# Nanobody substitutions at a charged surface of a DUF4286 protein

The target, a DUF4286 domain-containing protein from the Bacteroidota/Chlorobiota group, presents a site where acidic and basic side chains lie close to hydrophobic ones. A binder must cover the nonpolar surface while compensating the polar groups it separates from water. All structures and outcomes here come from computational prediction and assessment of the interface, not from measurement.

Target sequence (possibly one domain of the protein): MLLYEVNLTVDGETAPRYSSWLREHIREMLGLDGFEAAVWYTTSDDGDTAPAPDEPTGERAWTVQYQVRDRDALQAYFDEHADELQEAGPEHGHHVAADRRVLEQKRLFQG

Starting nanobody (VHH): QVQLQESGGGLVQPGGSLRLSCAASGTSGPIEFMGWYRQAPGKERELVASISSSGRAKYAESVEGRFTISRDNVKNTLYLQMNSLKPEDTAMYYCRDRVQGSWGQGTQVTVSS

Modelled complex:
Amino acid sequence: MLLYEVNLTVDGETAPRYSSWLREHIREMLGLDGFEAAVWYTTSDDGDTAPAPDEPTGERAWTVQYQVRDRDALQAYFDEHADELQEAGPEHGHHVAADRRVLEQKRLFQG
Amino acid sequence: QVQLQESGGGLVQPGGSLRLSCAASGTSGPIEFMGWYRQAPGKERELVASISSSGRAKYAESVEGRFTISRDNVKNTLYLQMNSLKPEDTAMYYCRDRVQGSWGQGTQVTVSS
């Protein structure tokens, strides 16, 4: 079980259009073999009301974590799909930065 | 940011061999998925071979049996051993960190008599 994590910094003016694309993109990713679930996180401020993700307030920090079955499934994604799927988005010329990593579970703790 | 530097390209006769290297820096550990790509004049860039940090390799059909991808996780270096080279292997060869999408600057391989 692997976690493929995409950390996005999105210009506030770009955020509404990019948010719409990202929702559709995530659903497309979940159609790939071995991509089993995804969670989309945003930052929030303790004690303050955070603006909606599509509200212009400067940069937005979003994280999408994909649960991927194994390394073979993730390798197939990078071999066959990643270039097309990543290039289809409005990242170029829209002030969106992405930082990506692959995580492997070290230990599970349950309450 | 990951930095990738290819080396080992050159001019070689058909049937010859070359070994490409790609040194990676600016990362805190082994890059999980890497690959070699090539772009011939007038063609789109294509995946030649890919390898995971566990060493599982895959190849394009056009190079299977002739090329071998390998990596050294300690040196964070990617290799491509190219044997039985053909004129159609002539291209600029690129190393890529497939997780971040980063590219090297490329190294030219020319196969000509």

Numbering is sequential along each chain, without an antibody numbering scheme. The site combines helical target residues from Arg71 to Asp83 with the strand residues Leu2 and Asp99 to Val102. Each step alters the baseline, the best design so far.

## Step 1. S53R

Carrying S53R, the modelled complex appears about as stable as the baseline. Binder Ser53, in CDR2, only grazes target Arg71, and arginine finds no steady partner, perhaps turning away from the like charge. Binder Phe33, Leu47 and Ser50 lose contacts with target Val102, Asp79 and Gln75, respectively, at no evident cost. The starting design remains the baseline.

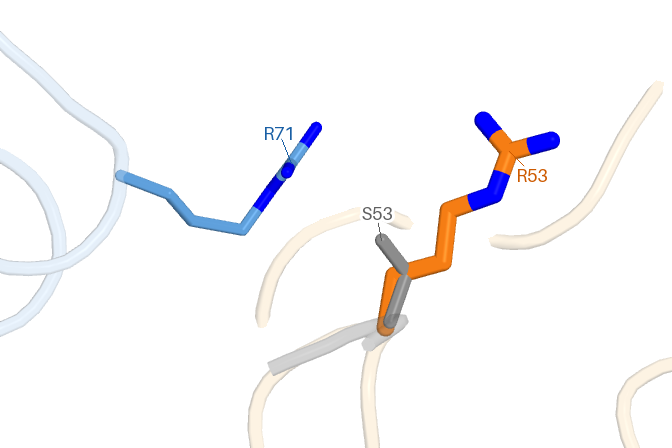
S53R is shown near target Arg71, with the old side chain in gray, the new one in orange and the target in blue. In every panel, a dashed line is a polar contact in that particular model; the text follows the consensus of the predictions, so the two can differ.

## Step 2. S53T/R56S

Against the target, S53T/R56S makes for a better predicted binder. In CDR2, Thr53 hydrogen-bonds to target Arg71, which serine scarcely reached. Binder Ser56 gives up the arginine's packing and salt bridge with target Asp72 but keeps a backbone hydrogen bond with target Gln75. That salt bridge therefore seems dispensable, although the gain cannot be assigned to either substitution. Both enter the baseline.

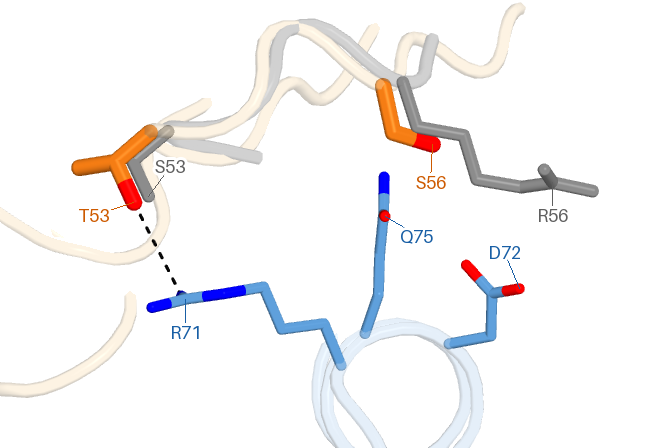
S53T and R56S are shown with target Arg71, Asp72 and Gln75.

## Step 3. R96Y

With R96Y, the complex is predicted to be far more loosely bound. Binder Arg96, in CDR3, forms a salt bridge with target Asp83, whereas the tyrosine variant cannot be placed reliably on the target. Tyrosine offers a hydroxyl but no positive charge, so loss of the ion pair is a likely cause. Arg96 stays.

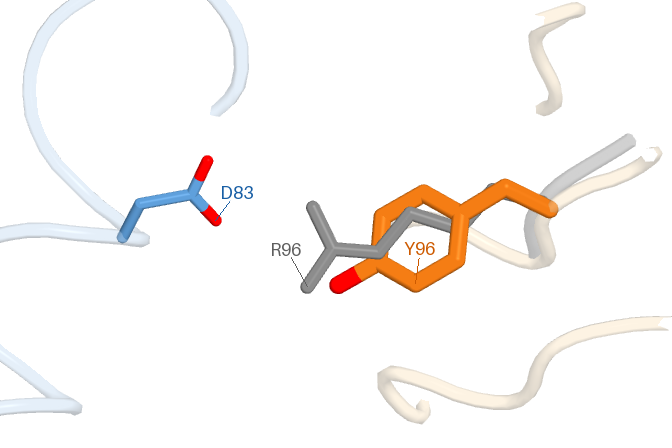
R96Y is shown with target Asp83.

## Step 4. S56T/V99E

The S56T/V99E variant shows greatly reduced predicted binding. In the baseline, binder Ser56 makes its backbone hydrogen bond with target Gln75, and Val99 in CDR3 packs against target Phe78, Arg100, Arg101 and Val102. No dependable arrangement emerges for the variant. Despite the nearby arginines, glutamate may bury a charge against nonpolar surface, though threonine could also contribute. Neither is kept.

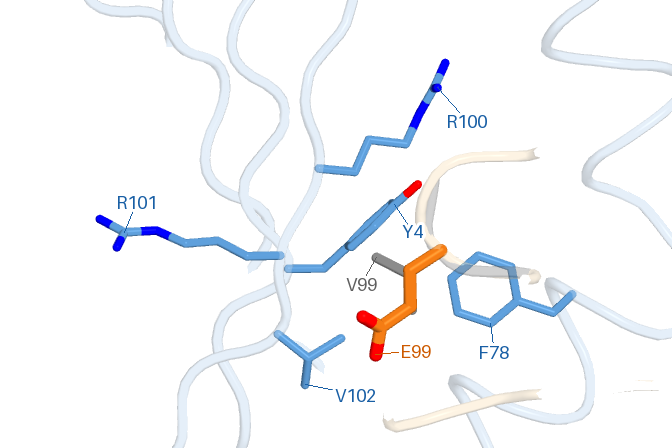
V99E is shown among target Tyr4, Phe78, Arg100, Arg101 and Val102.

## Step 5. S50D/V99P

If S50D/V99P is introduced, binding is expected to weaken sharply. Binder Ser50, in CDR2, hydrogen-bonds to target Gln75 and Asp79, while binder Val99 bridges helix and strand. The variant's position on the target is uncertain. Aspartate would face a like charge at target Asp79, and proline could distort CDR3, so either might be responsible. The baseline is unchanged.

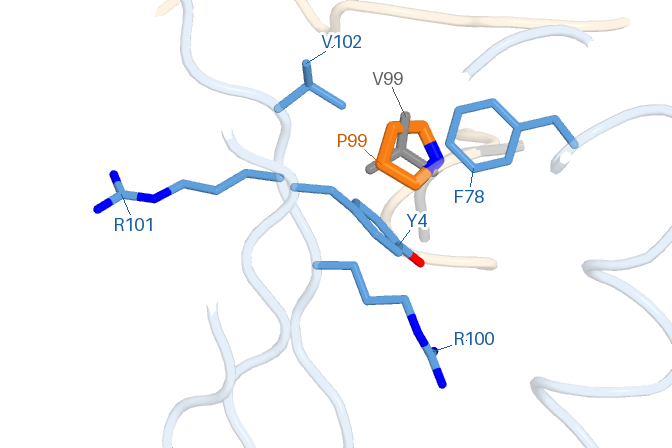
V99P is shown with target Tyr4, Phe78, Arg100, Arg101 and Val102.

## Step 6. E32R

Carrying E32R, the modelled complex appears much less stable than the baseline. Binder Glu32, in CDR1, forms a salt bridge with target Arg71 and rests against target Val102. With arginine, the prediction settles on no trustworthy binding mode. The charge reversal probably turns attraction into repulsion at this basic edge of the site. Glu32 is retained.

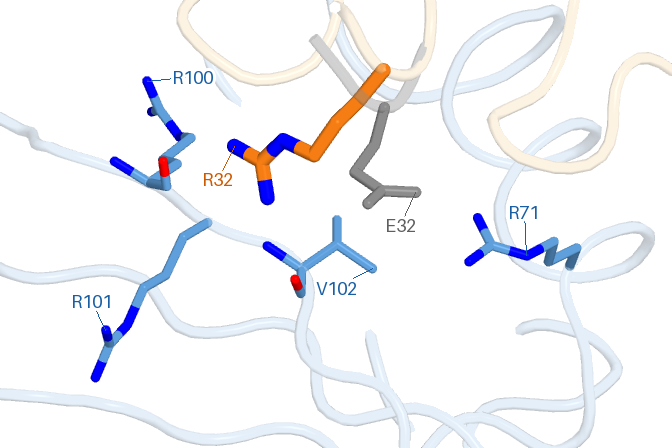
E32R, laid onto the earlier design's pose, is shown with target Arg71, Arg100, Arg101 and Val102.

## Step 7. F33T/I51Q

Against the target, F33T/I51Q makes for a worse predicted binder. Binder Phe33, in CDR1, lies against target Leu74, Gln75, Phe78 and Val102, whereas Ile51 in CDR2 only brushes target Gln75. The variant's contacts cannot be assigned with confidence. Threonine probably covers too little of the hydrophobic patch, but glutamine's effect is not isolated. Both are discarded.

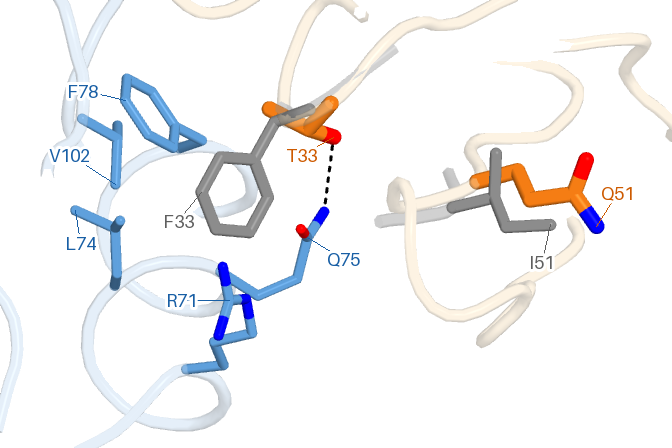
F33T and I51Q are shown with target Arg71, Leu74, Gln75, Phe78 and Val102.

## Step 8. S52T/R96F

With S52T/R96F, the predicted complex seems far more loosely bound. Binder Ser52, in CDR2, has only marginal contact with target Gln75, and the variant yields no credible docked structure. Like tyrosine in step 3, phenylalanine cannot reproduce the salt bridge from binder Arg96 to target Asp83. That could suffice to explain the result, leaving threonine's effect unknown. The baseline stands.

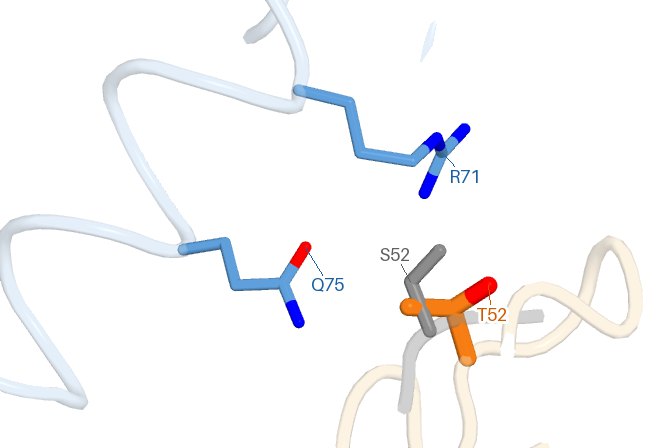
S52T is shown beside target Arg71 and Gln75.

## Step 9. E32I/Q100R

The E32I/Q100R variant shows much weaker predicted binding. Isoleucine removes the charge that pairs binder Glu32 with target Arg71. Binder Gln100, in CDR3, hydrogen-bonds to target Asp99 and the backbone of target Arg100, also packing against the latter. The variant's orientation is unresolved. An arginine here might pair with the aspartate, but it also brings like charges together. The two effects are inseparable, and neither substitution is adopted.

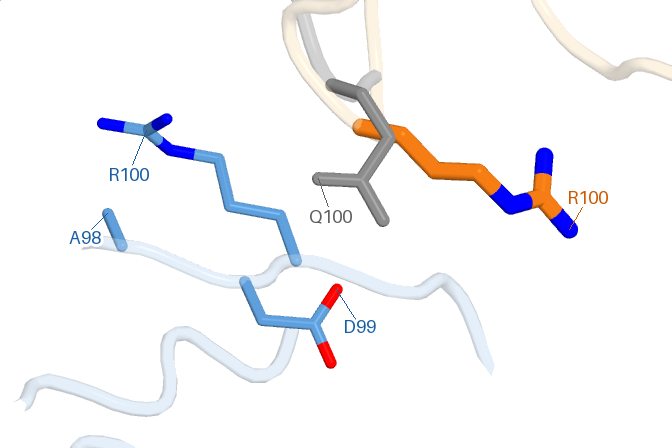
Binder substitution Q100R is shown with target Ala98, Asp99 and Arg100.

## Step 10. I51S/R98H

If I51S/R98H is introduced, binding is predicted to improve greatly. Binder Ser51, like isoleucine, hardly meets target Gln75. In CDR3, binder Arg98 packs against target Phe78 and Asp79, hydrogen-bonding to the backbone of the former and forming a salt bridge with the latter. His98 keeps only the packing on Phe78.

Elsewhere, binder Glu32 leaves target Val102, binder Lys58 loses a salt bridge to target Asp79, and binder Gln100 loses its hydrogen bond to target Asp99. These losses do not explain the gain. A compact ring may suit target Phe78, or serine may let CDR2 settle differently. The pair becomes part of the baseline.

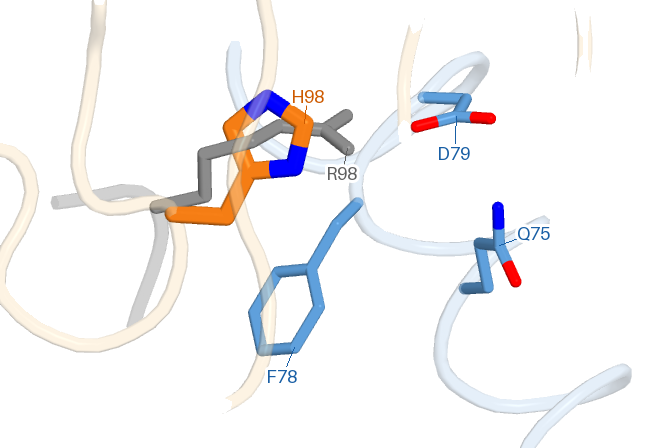
R98H is shown with target Gln75, Phe78 and Asp79.

## Step 11. S51Q/H98I

Carrying S51Q/H98I, the computed complex appears far less stable than the baseline. Binder Gln51 remains at the fringe of target Gln75, and Ile98 still packs on target Phe78. Binder Glu32 gains packing against target Arg71 and Val102 as binder Phe33 loses it, and binder Gln100 regains its hydrogen bond to target Asp99. These exchanges do not clearly account for so large a decline, although they suggest that merely touching Phe78 is insufficient. Ser51 and His98 remain.

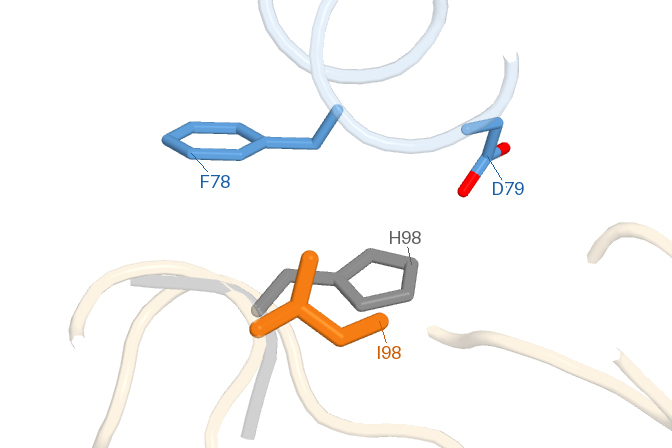
H98I is shown with target Phe78 and Asp79.

## Step 12. F33G/S56A

Against the target, F33G/S56A makes for a far worse predicted binder. In the current baseline, binder Phe33 covers target Arg71, Leu74, Gln75, Phe78 and Val102, and binder Ser56 hydrogen-bonds to target Asp72. The variant has no well-defined placement. Glycine would leave a gap and alanine removes a hydroxyl, so both may cost binding. Neither is carried forward.

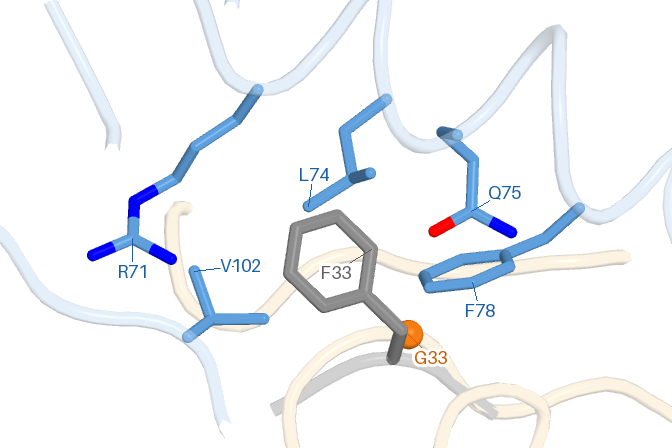
F33G is shown with target Arg71, Leu74, Gln75, Phe78 and Val102.

## Step 13. S50T

With S50T, the modelled complex seems much more loosely bound. Binder Ser50 hydrogen-bonds to target Gln75 and Asp79, but threonine makes only glancing contact with them. Binder Leu47, in the framework, and Lys58 lose their packing on target Asp79 and Gln75, respectively. Binder Gln100 gains contacts with target Asp99 and Arg100, evidently without compensating. The added methyl group probably prevents the hydroxyl from seating properly, and Ser50 is kept.

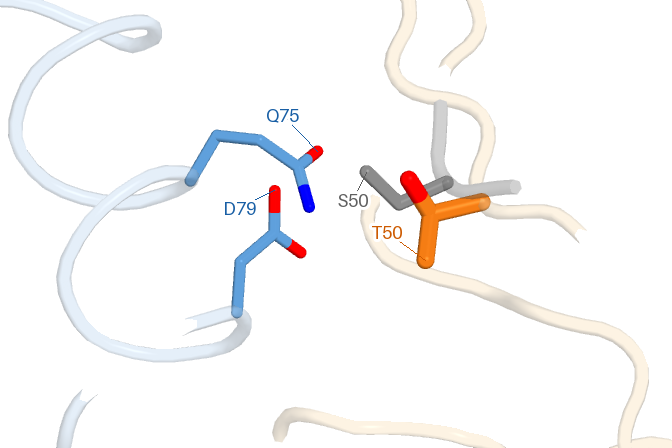
S50T is shown with target Gln75 and Asp79.

## Step 14. F33L/S52L

The F33L/S52L variant shows a large reduction in predicted binding. Binder Phe33 spans the hydrophobic patch, while binder Ser52 lightly touches target Arg71 and Gln75. No convincing complex is obtained with the leucines. Leu33 preserves hydrophobicity but lacks the broad aromatic face, and Leu52 brings nonpolar bulk into polar surroundings. Either could be at fault, and both are dropped.

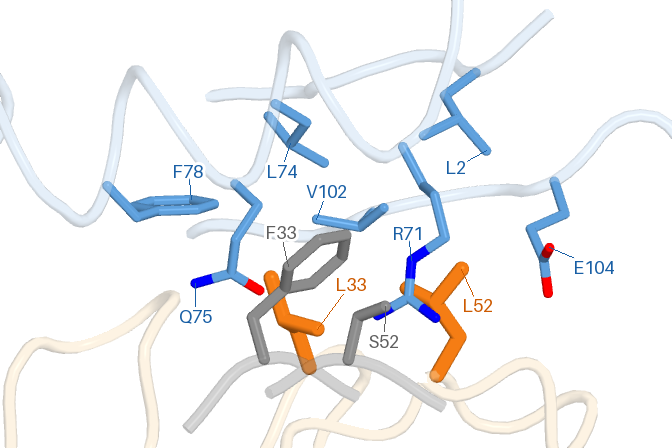
F33L and S52L are shown with target Leu2, Arg71, Leu74, Gln75, Phe78, Val102 and Glu104.

## Step 15. S52N

If S52N is introduced, binding is expected to improve. Where serine scarcely reaches the helix, binder Asn52 packs against target Arg71, hydrogen-bonds to target Asp72 and makes a backbone hydrogen bond with target Gln75. Binder Ser54 also comes to rest on Arg71, while binder Ser50 and Lys58 lose their contacts with Gln75. The short amide appears to supply suitable reach and polarity without adding charge. Asn52 joins the baseline.

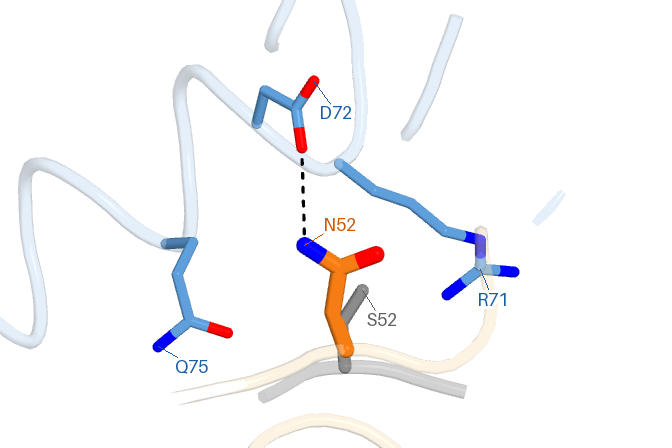
S52N is shown with target Arg71, Asp72 and Gln75.

## Step 16. E32Y/N52K

Carrying E32Y/N52K, the predicted complex appears far less stable than the baseline. The variant cannot be positioned with confidence. Tyrosine removes the salt bridge between binder Glu32 and target Arg71, while lysine replaces the amide with which binder Asn52 engages the helix. Lysine could pair with target Asp72, but may be too long or be repelled by Arg71. Their separate effects are unknown, and neither is retained.

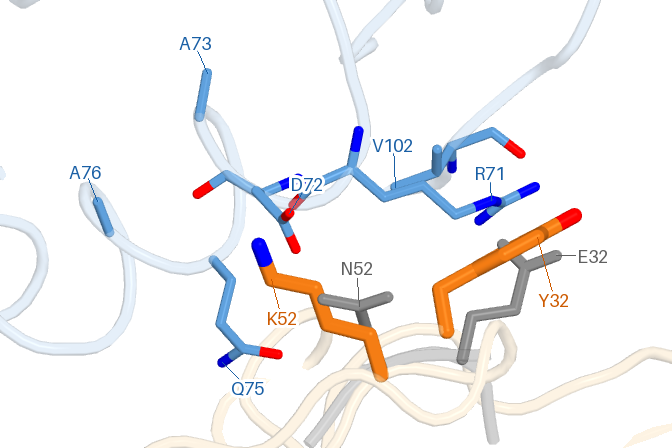
E32Y and N52K, laid onto the earlier design's pose, are shown with target Arg71, Asp72, Ala73, Gln75, Ala76 and Val102.

## The resulting design and the preferences of the site

The best design is that of step 15, carrying I51S/S52N/S53T/R56S/R98H. Its interface is confidently modelled, and it is predicted to bind far better than the starting nanobody.

Final sequence: QVQLQESGGGLVQPGGSLRLSCAASGTSGPIEFMGWYRQAPGKERELVASSNTSGSAKYAESVEGRFTISRDNVKNTLYLQMNSLKPEDTAMYYCRDHVQGSWGQGTQVTVSS

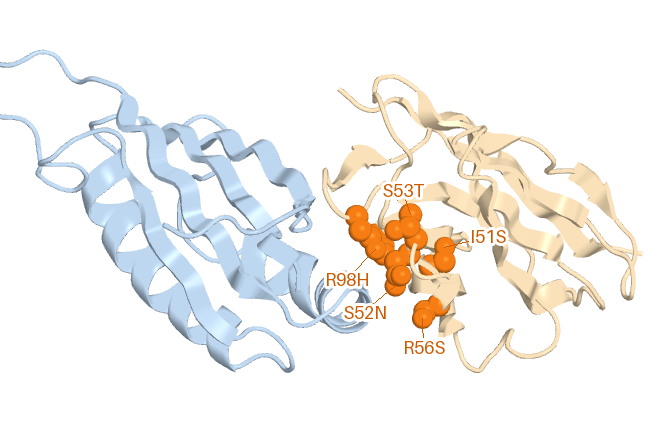
The whole final complex is shown with the target in pale blue, the binder in pale orange and the side chains that differ from the start as orange spheres.

The predictions favor a hydrophobic center with complementary charges on either side. Binder Phe33 and Val99 supply an aromatic face and a compact nonpolar group over target Phe78 and Val102, although their replacements were tested only alongside other substitutions. Single substitutions support an acid at binder position 32, facing target Arg71, and a base at binder position 96, facing target Asp83.

Along the helix, the models favor short, neutral, polar side chains. Binder Ser50 hydrogen-bonds to target Asp79, binder Thr53 to target Arg71, and binder Asn52 and Ser56 to target Asp72. Binder His98, favored together with Ser51, packs on target Phe78 and in the final model also hydrogen-bonds to target Gln75. Binder Gln100 holds the backbone of target Arg100.

The predictions argue against removing the charges at binder positions 32 and 96, shrinking Phe33, placing a charge or proline at 99, or adding even a methyl group at 50. Salt bridges are not uniformly valuable, however, since the designs that give up those of binder Arg56 and Arg98 are predicted to bind better.